A nanobody against the nascent polypeptide-associated complex protein of Thermoprotei

The surface this nanobody covers is a largely hydrophobic patch where a helix lies beside a group of β-strands, with charged side chains around the rim. Nothing here rests on a binding measurement: every structure and every effect is a prediction.

Target sequence: MMRLNREQRRMLERMGLVFKPIEGVQEVQIKLAGKTIIIRSPEVQVLEIKGGGKIYYVTGVEEEVPGEQQPQQLEISQEDIDLVVLRTGASPEEAKRALIESGGDIAKAILSLSQRKR

Starting nanobody: QVQLVESGGGLVQAGGSLRLSCAASGRTDSIYQVGWFRQAPGKEREIVGAIFWIPGRAYYADSVRGRVTISRDYAQNTVYLQMNSLKPEDTAVYYCAAVVTRGPIVPLFPSDYGYWGQGTQVTVSS

Co-folded model of the target and the binder:
């Protein structure tokens, strides 16, 4: 945004507008369902409209990052459940729960269940 | 290229109301803002108000704020100027004008607008 001269500022006032920079903005994030757009070190200006809310103007270089990963689903096979049951004596439901809590890591699930025994 | 056609002008009694329309055609997907201007005899063309095409918010000159409303219809590519409590000093030719992409962020002056309609006369009798 260009700097405003005196005539432009007076006209903005007569139109019920305030247009000013927002200083010190480190980044702007636009969060979408599957991604986040990050604009780092942006220039941000706001237009305030009497009775009409605000409009923000953001310029800068954008980056896209993945949004929250949907859990790609922890695929827990019946074989894994059976193995944990075999090694620990836990019920299939307990084994499945331990596998989920362990991120699908069989060894960690077995340890977790073994430590609870006592 | 954008073409603009105003309609709805006419003669109205003081205290009355009138709705003007501005139909846009051509490259309407490039419109950033539509403004309404007026020019009374012997005076310079002045802004009445304008609307950002997206997000559809309007701003108004002090002289008409509270008496006019600008709105748009995306499906019809049309902008409206609803004027209420009309006064004889509102008598003028009213123009709609458009700023397409790469115009100033807040267009305020006639020179900021690149496309103009031919105008519609509004006459307010006392």
């Amino acid at each position: 945004m260009m700097r405003l001269n005196r005539e432009q500022r007076r006209m903005l006032e007569r139109m019920g507008l305030v247009f000013k920079p927002i200083e010190g903005v480190q980044e702007v994030q636009i969060k979408l369902a599957g991604k986040t757009i990050i604009i780092r070190s942006p220039e941000v200006q706001v237009l305030e409209i009497k009775g009409g809310g605000k409009i923000y103007y953001v310029t800068g270089v954008e980056e896209e990052v993945p949004g929250e990963q949907q859990p790609q689903q922890l695929e827990i096979s019946q074989e894994d459940i059976d193995l944990v049951v075999l090694r620990t004596g836990a019920s299939p439901e307990e084994a499945k729960r331990a596998l989920i809590e362990s991120g699908g890591d069989i060894a960690k699930a077995i340890l977790s269940l073994s430590q609870r025994k006592r | 290229q954008v073409q603009l056609v105003e309609s709805g002008g006419g003669l109205v009694q003081a205290g009355g109301s009138l709705r003007l329309s501005c139909a846009a055609s051509g490259r309407t997907d490039s419109i950033y803002q539509v403004g309404w201007f007026r020019q009374a005899p012997g005076k310079e063309r002045e802004i009445v108000g304008a609307i950002f095409w997206i997000p559809g918010r309007a701003y108004y000159a002090d002289s008409v704020r509270g008496r006019v409303t600008i709105s748009r219809d995306y499906a019809q590519n049309t902008v409206y100027l609803q004027m209420n409590s009309l006064k004889p000093e509102d008598t003028a030719v009213y123009y709609c004008a458009a700023v397409v992409t790469r115009g100033p962020i807040v267009p305020l002056f006639p020179s900021d607008y690149g496309y103009w309609g031919q105008g519609t006369q509004v006459t307010v009798s006392s």

Residues are numbered sequentially along each chain, without an antibody numbering scheme, and mutations always refer to the binder.

At the start, the binder's CDR3 spans both halves of the patch. Its L108 and F109 lie on the target helix around M11, while its I105 and V106 reach target F19, Y57, L12 and L47. From CDR2, F52, P55 and R57 gather around target I55, and Y59 covers target M15 and L17. Framework residues I47, A61, D62 and R65 hold the end of the helix at target R14 and M15. Each mutant is made from, and compared with, the best design so far, called the working design.

1. The predicted effect of R57I + R102K + I105R on binding is positive. In CDR2, R57 hydrogen-bonds to the backbone of target K54 and rests on target I55; isoleucine trades these for a nonpolar contact with target I49. In CDR3, position 102 has no lasting contact as either residue, and R105 only grazes target F19 and Y57, against which isoleucine was packed. Elsewhere, binder Y32 gains a hydrogen bond to target Y57, and binder P104 settles against the same ring. The gain cannot be assigned to one mutation, and all three enter the working design.

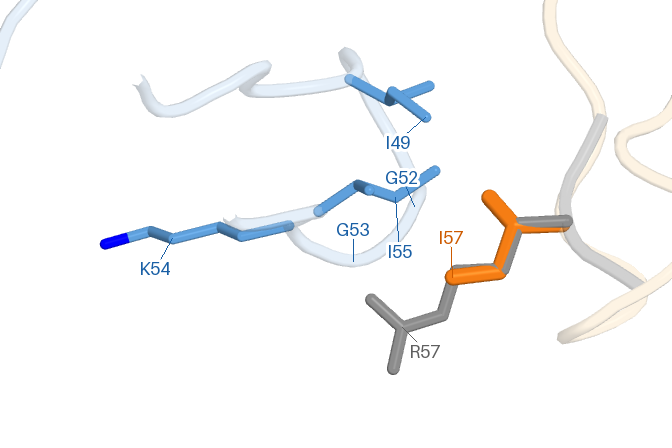
R57I near target I49, K54 and I55, with the old side chain in gray, the new one in orange and target residues in blue. In every panel, a dashed line is a polar contact in that particular model; the discussion ignores those that don't recur across predictions.

2. With F52I + L108I + F109Y, predicted binding is down against the working design. Binder I52 keeps target I55 but no longer reaches L47, and I108 covers target M11 and L12 as leucine did. Y109 retains only M11 of the three helix residues, E7, Q8 and M11, that phenylalanine touches. Binder K102 picks up target Y57, but P104 leaves it and V106 loses target L47. Thinner coverage of both helix and strands plausibly explains the decline, and the mutant is dropped.

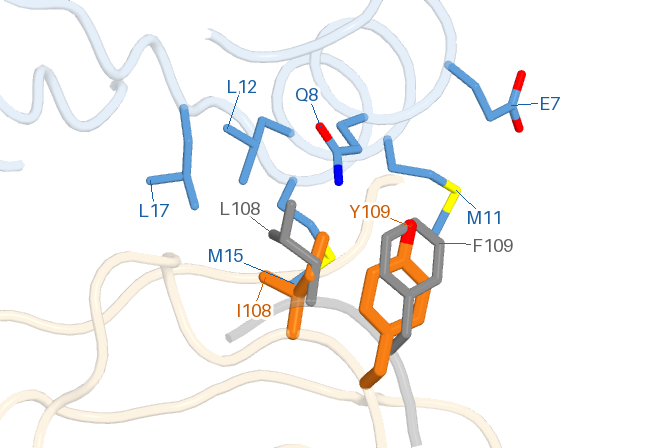
L108I and F109Y beside target E7, Q8, M11 and L12.

3. P55S + Y59L + L108F likely makes a far looser binder, and no reliable bound arrangement emerges. In the working design, binder P55 just brushes target I55, Y59 covers target M15 and L17, and L108 fits against target M11 and L12. Removing one aromatic ring and adding another could spoil the fit along the helix, but there are no new contacts to test that idea. None is kept.

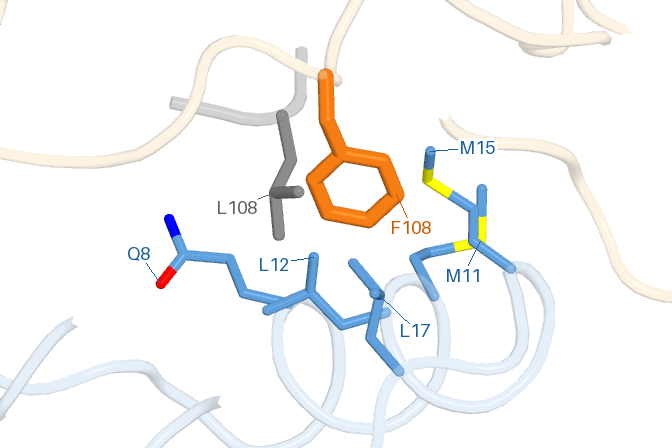
L108F among target Q8, M11, L12, M15 and L17.

4. If you make D29F, predicted binding falls steeply, and the nanobody can no longer be placed on the target with confidence. This CDR1 aspartate has no persistent contact with the target, so the contacts do not explain the result. Replacing a charge with a large hydrophobic ring may alter the loop itself. The aspartate stays.

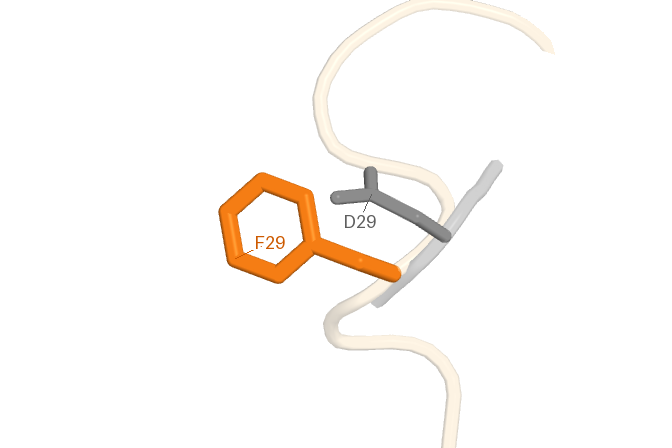
D29F, with no target residue close enough to be drawn.

5. The computed effect of F52L + P104A + L108T is strongly negative, leaving no trustworthy model of the complex. All three shrink a side chain that lies on the target: binder F52 on L47 and I55, P104 on Y57, and L108 on M11 and L12. The combined loss of nonpolar surface is a reasonable explanation, though the shares are unknown. The working design is unchanged.

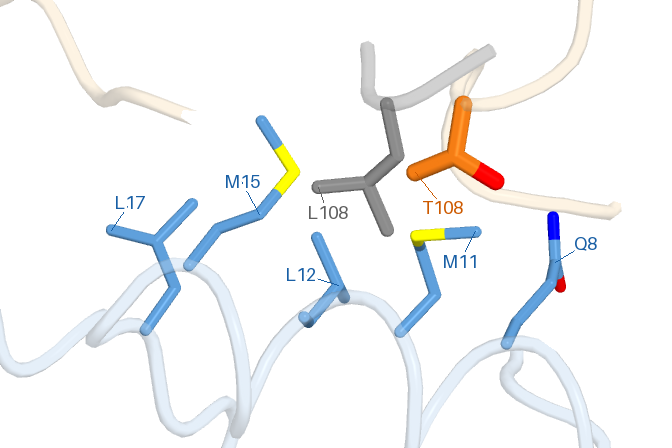
L108T facing target M11, L12 and M15.

6. Y32M + G103E + L108N sends predicted binding far down, again without a dependable binding position. Methionine cannot reproduce the hydrogen bond from binder Y32 to target Y57. Glutamate adds bulk and charge where G103 skims the same tyrosine, and asparagine puts a polar amide where L108 meets target M11 and L12. Any of these could be costly, and all are discarded.

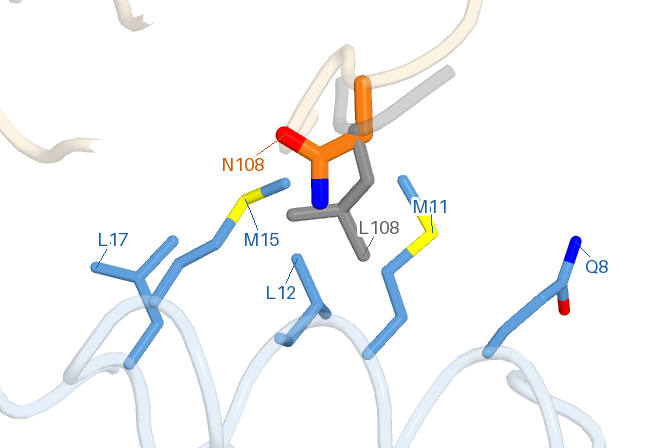
L108N next to target M11, L12 and M15.

7. F52W + Y59W + L108W is expected to make a much looser binder, and its placement on the target is unresolved. The original binder residues cover target L47 and I55, M15 and L17, and M11 and L12, respectively. Tryptophan offers more hydrophobic area, but that helps only where there is room, and three together may crowd the interface. The mutant is set aside.

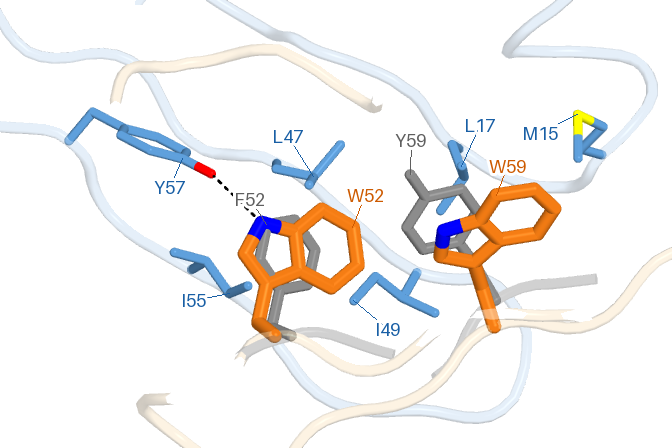
F52W and Y59W over target M15, L17, L47 and I55.

8. Make K102R + R105A + F109T, and modelled binding goes down. Binder position 102 remains out of steady contact. A105 sits closer than arginine did, packing on target F19 and Y57 and hydrogen-bonding to Y57 through its backbone. T109, however, keeps only a slight touch on target M11 where phenylalanine spanned E7, Q8 and M11, and binder R65 stops packing against target K50. The lost ring is a plausible cause, although it is not isolated here. None is adopted.

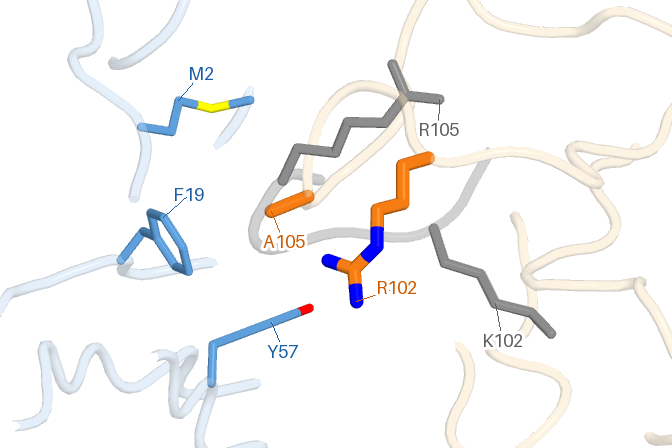
R105A and K102R near target M2, F19 and Y57.

9. The predicted effect of A58V is strongly negative. This CDR2 position makes only glancing contact with target I49 as either residue. The differences lie nearby: binder I57 gains target I55, but A61, D62 and R65 lose their packing on target M15, R14 and K50. The branched valine may shift the segment that follows it, loosening the framework's hold on the end of the helix. Alanine is retained.

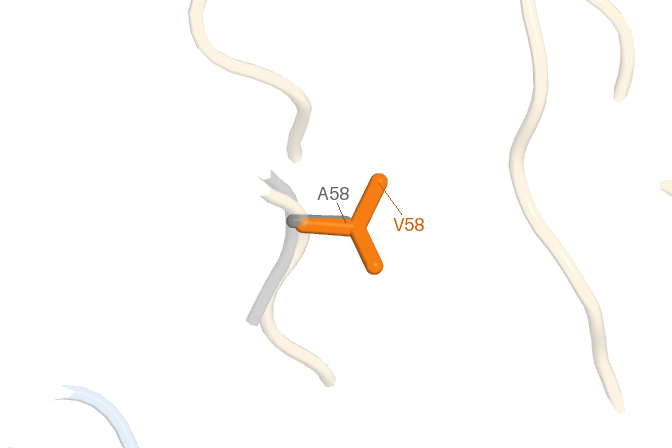
A58V, with no target residue near enough to appear.

10. F109H takes predicted binding down from the working design. The smaller, more polar histidine makes no stable contact where phenylalanine lay across target E7, Q8 and M11. Binder F52, V106 and L108 gain target I49, L17 and M15, respectively, but A61 loses target M15, and D62 loses both its packing and its backbone hydrogen bond with target R14. This single mutation suggests that the phenyl ring helps seat the binder along the whole helix. F109 stays.

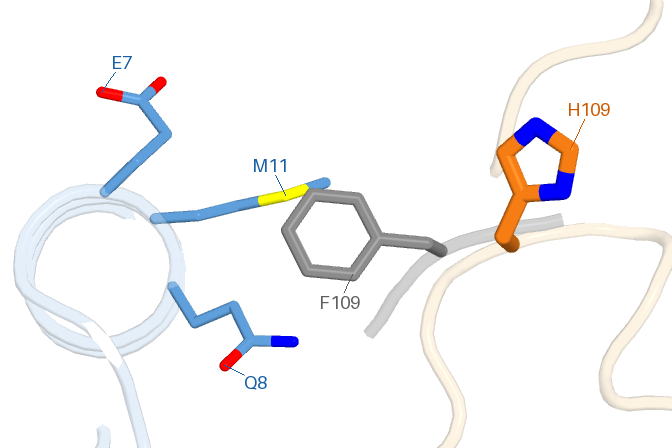
F109H beside target E7, Q8 and M11.

11. F52W + P104L + L108I likely gives a looser binder. Binder W52 adds target I49 to L47 and I55, so a tryptophan can be accommodated here, and I108 keeps target M11 and L12. L104 loses the contact proline made with target Y57. Binder V106 gains target L17, but Y32 loses its hydrogen bond to target Y57, I57 leaves target I49, and F109 leaves target E7. These scattered losses appear to outweigh the gains, and the mutant is not kept.

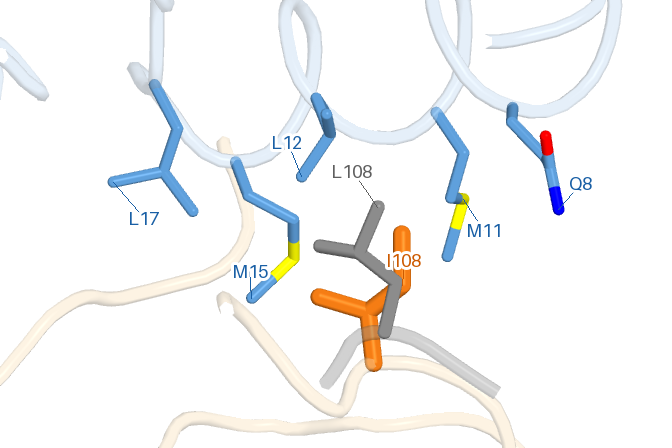
L108I against target M11, L12 and M15.

12. If you make F52R + P55G + G114D, computed binding drops sharply and no credible complex is found. Arginine brings a charge to the position where binder F52 covers hydrophobic target L47 and I55. Glycine removes the rigidity of P55, which lightly touches target I55, while G114 in CDR3 has no regular target contact. An unpaired charge and a slacker CDR2 are both possible causes. All three are left behind.

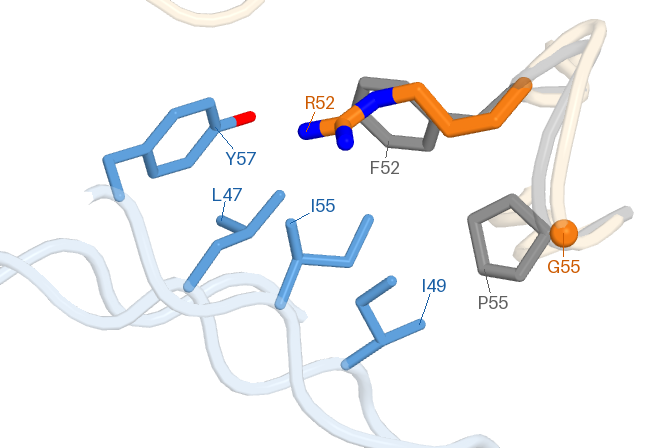
F52R and P55G near target L47, I49, I55 and Y57, with the mutant overlaid on the working design's pose.

13. The predicted effect of T101G is positive. Neither residue holds a contact with the target, but the rest of CDR3 rearranges. Binder R105 now packs on target F19, hydrogen-bonds to Q45, and forms a backbone hydrogen bond to Y57. In exchange, binder Y32 and P104 give up target Y57, and I57 gives up target I49. Glycine's backbone freedom probably lets the loop lay the arginine along the strands. This mutant becomes the working design.

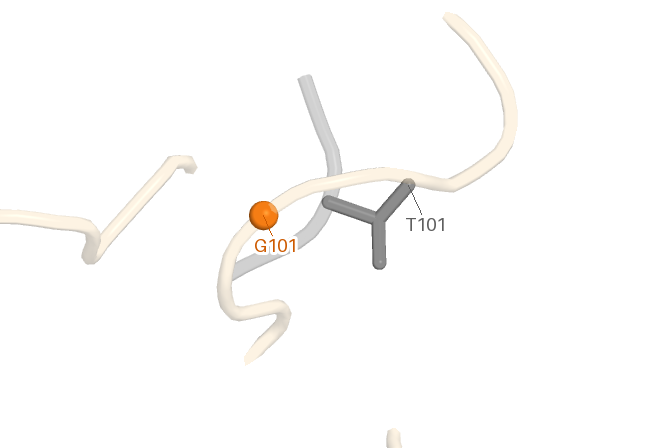
T101G, with no target residue within drawing distance.

14. With R105L, predicted binding is down. Leucine preserves the packing on target F19 and Y57 and the backbone hydrogen bond to Y57. It cannot make the hydrogen bonds that arginine offers to target Q45 and T59, and binder V106 also loses target F19. The site seems to suit both parts of arginine, the aliphatic stem against the rings and the polar tip beyond them. R105 stays.

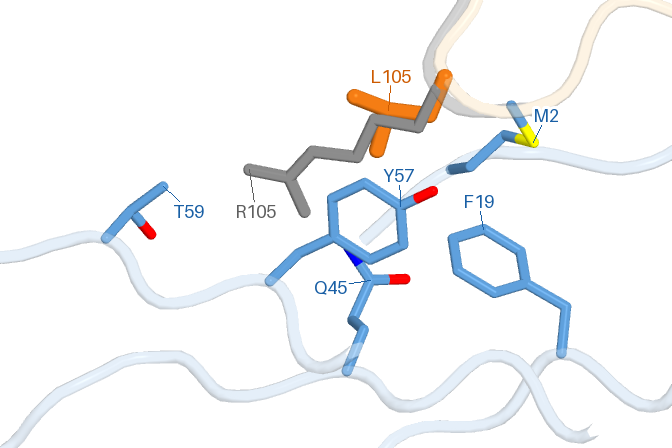
R105L near target F19, Q45, Y57 and T59.

15. P55N likely makes the binder neither tighter nor looser. Asparagine, like proline, only brushes target I55, and binder I57 gains a contact with that residue. The position appears peripheral, and its proline dispensable in this setting. With no advantage to the change, P55 is kept.

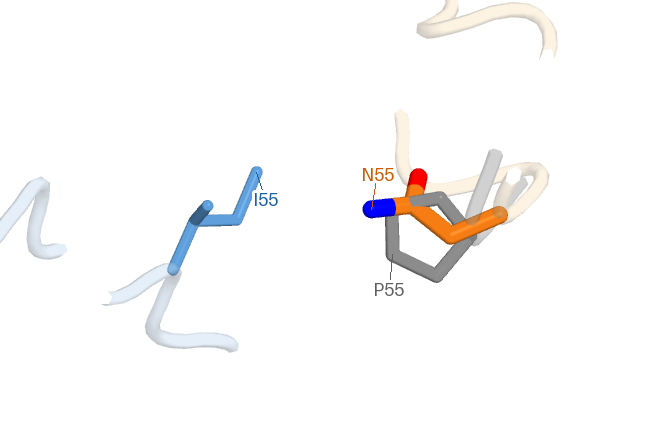
P55N beside target I55.

The best design overall is mutant 13, which carries R57I + T101G + R102K + I105R. It is predicted to bind far better than the starting nanobody, with moderate confidence in the modelled interface.

Final nanobody: QVQLVESGGGLVQAGGSLRLSCAASGRTDSIYQVGWFRQAPGKEREIVGAIFWIPGIAYYADSVRGRVTISRDYAQNTVYLQMNSLKPEDTAVYYCAAVVGKGPRVPLFPSDYGYWGQGTQVTVSS

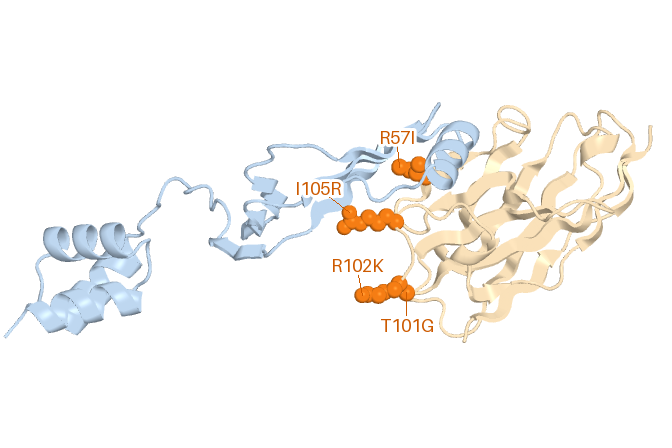
The whole final complex, with the target in pale blue, the binder in pale orange and the side chains that differ from the start as orange spheres.

On the target helix, the predictions favor nonpolar side chains of well-matched size: binder F109 across E7, Q8 and M11, L108 on M11 and L12, and Y59 on M15 and neighboring L17. On the strands, they favor binder F52 over L47 and I55, V106 on F19 and L47, and an arginine at 105 that both packs on F19 and Y57 and hydrogen-bonds to Q45 and T59, apparently helped by glycine at 101. The support for F52, Y59 and L108 is indirect, since each is changed only in combinations, all of which fare worse.

The predictions also favor preserving the framework contacts of binder I47, A61, D62 and R65 around target R14 and M15, with a small alanine at binder position 58. They argue against smaller, more polar residues at 109, a purely hydrophobic leucine at 105, and enlarging several contact residues at once. Lack of contact does not make a position free to change: phenylalanine at binder position 29, away from the target, brings a large predicted loss.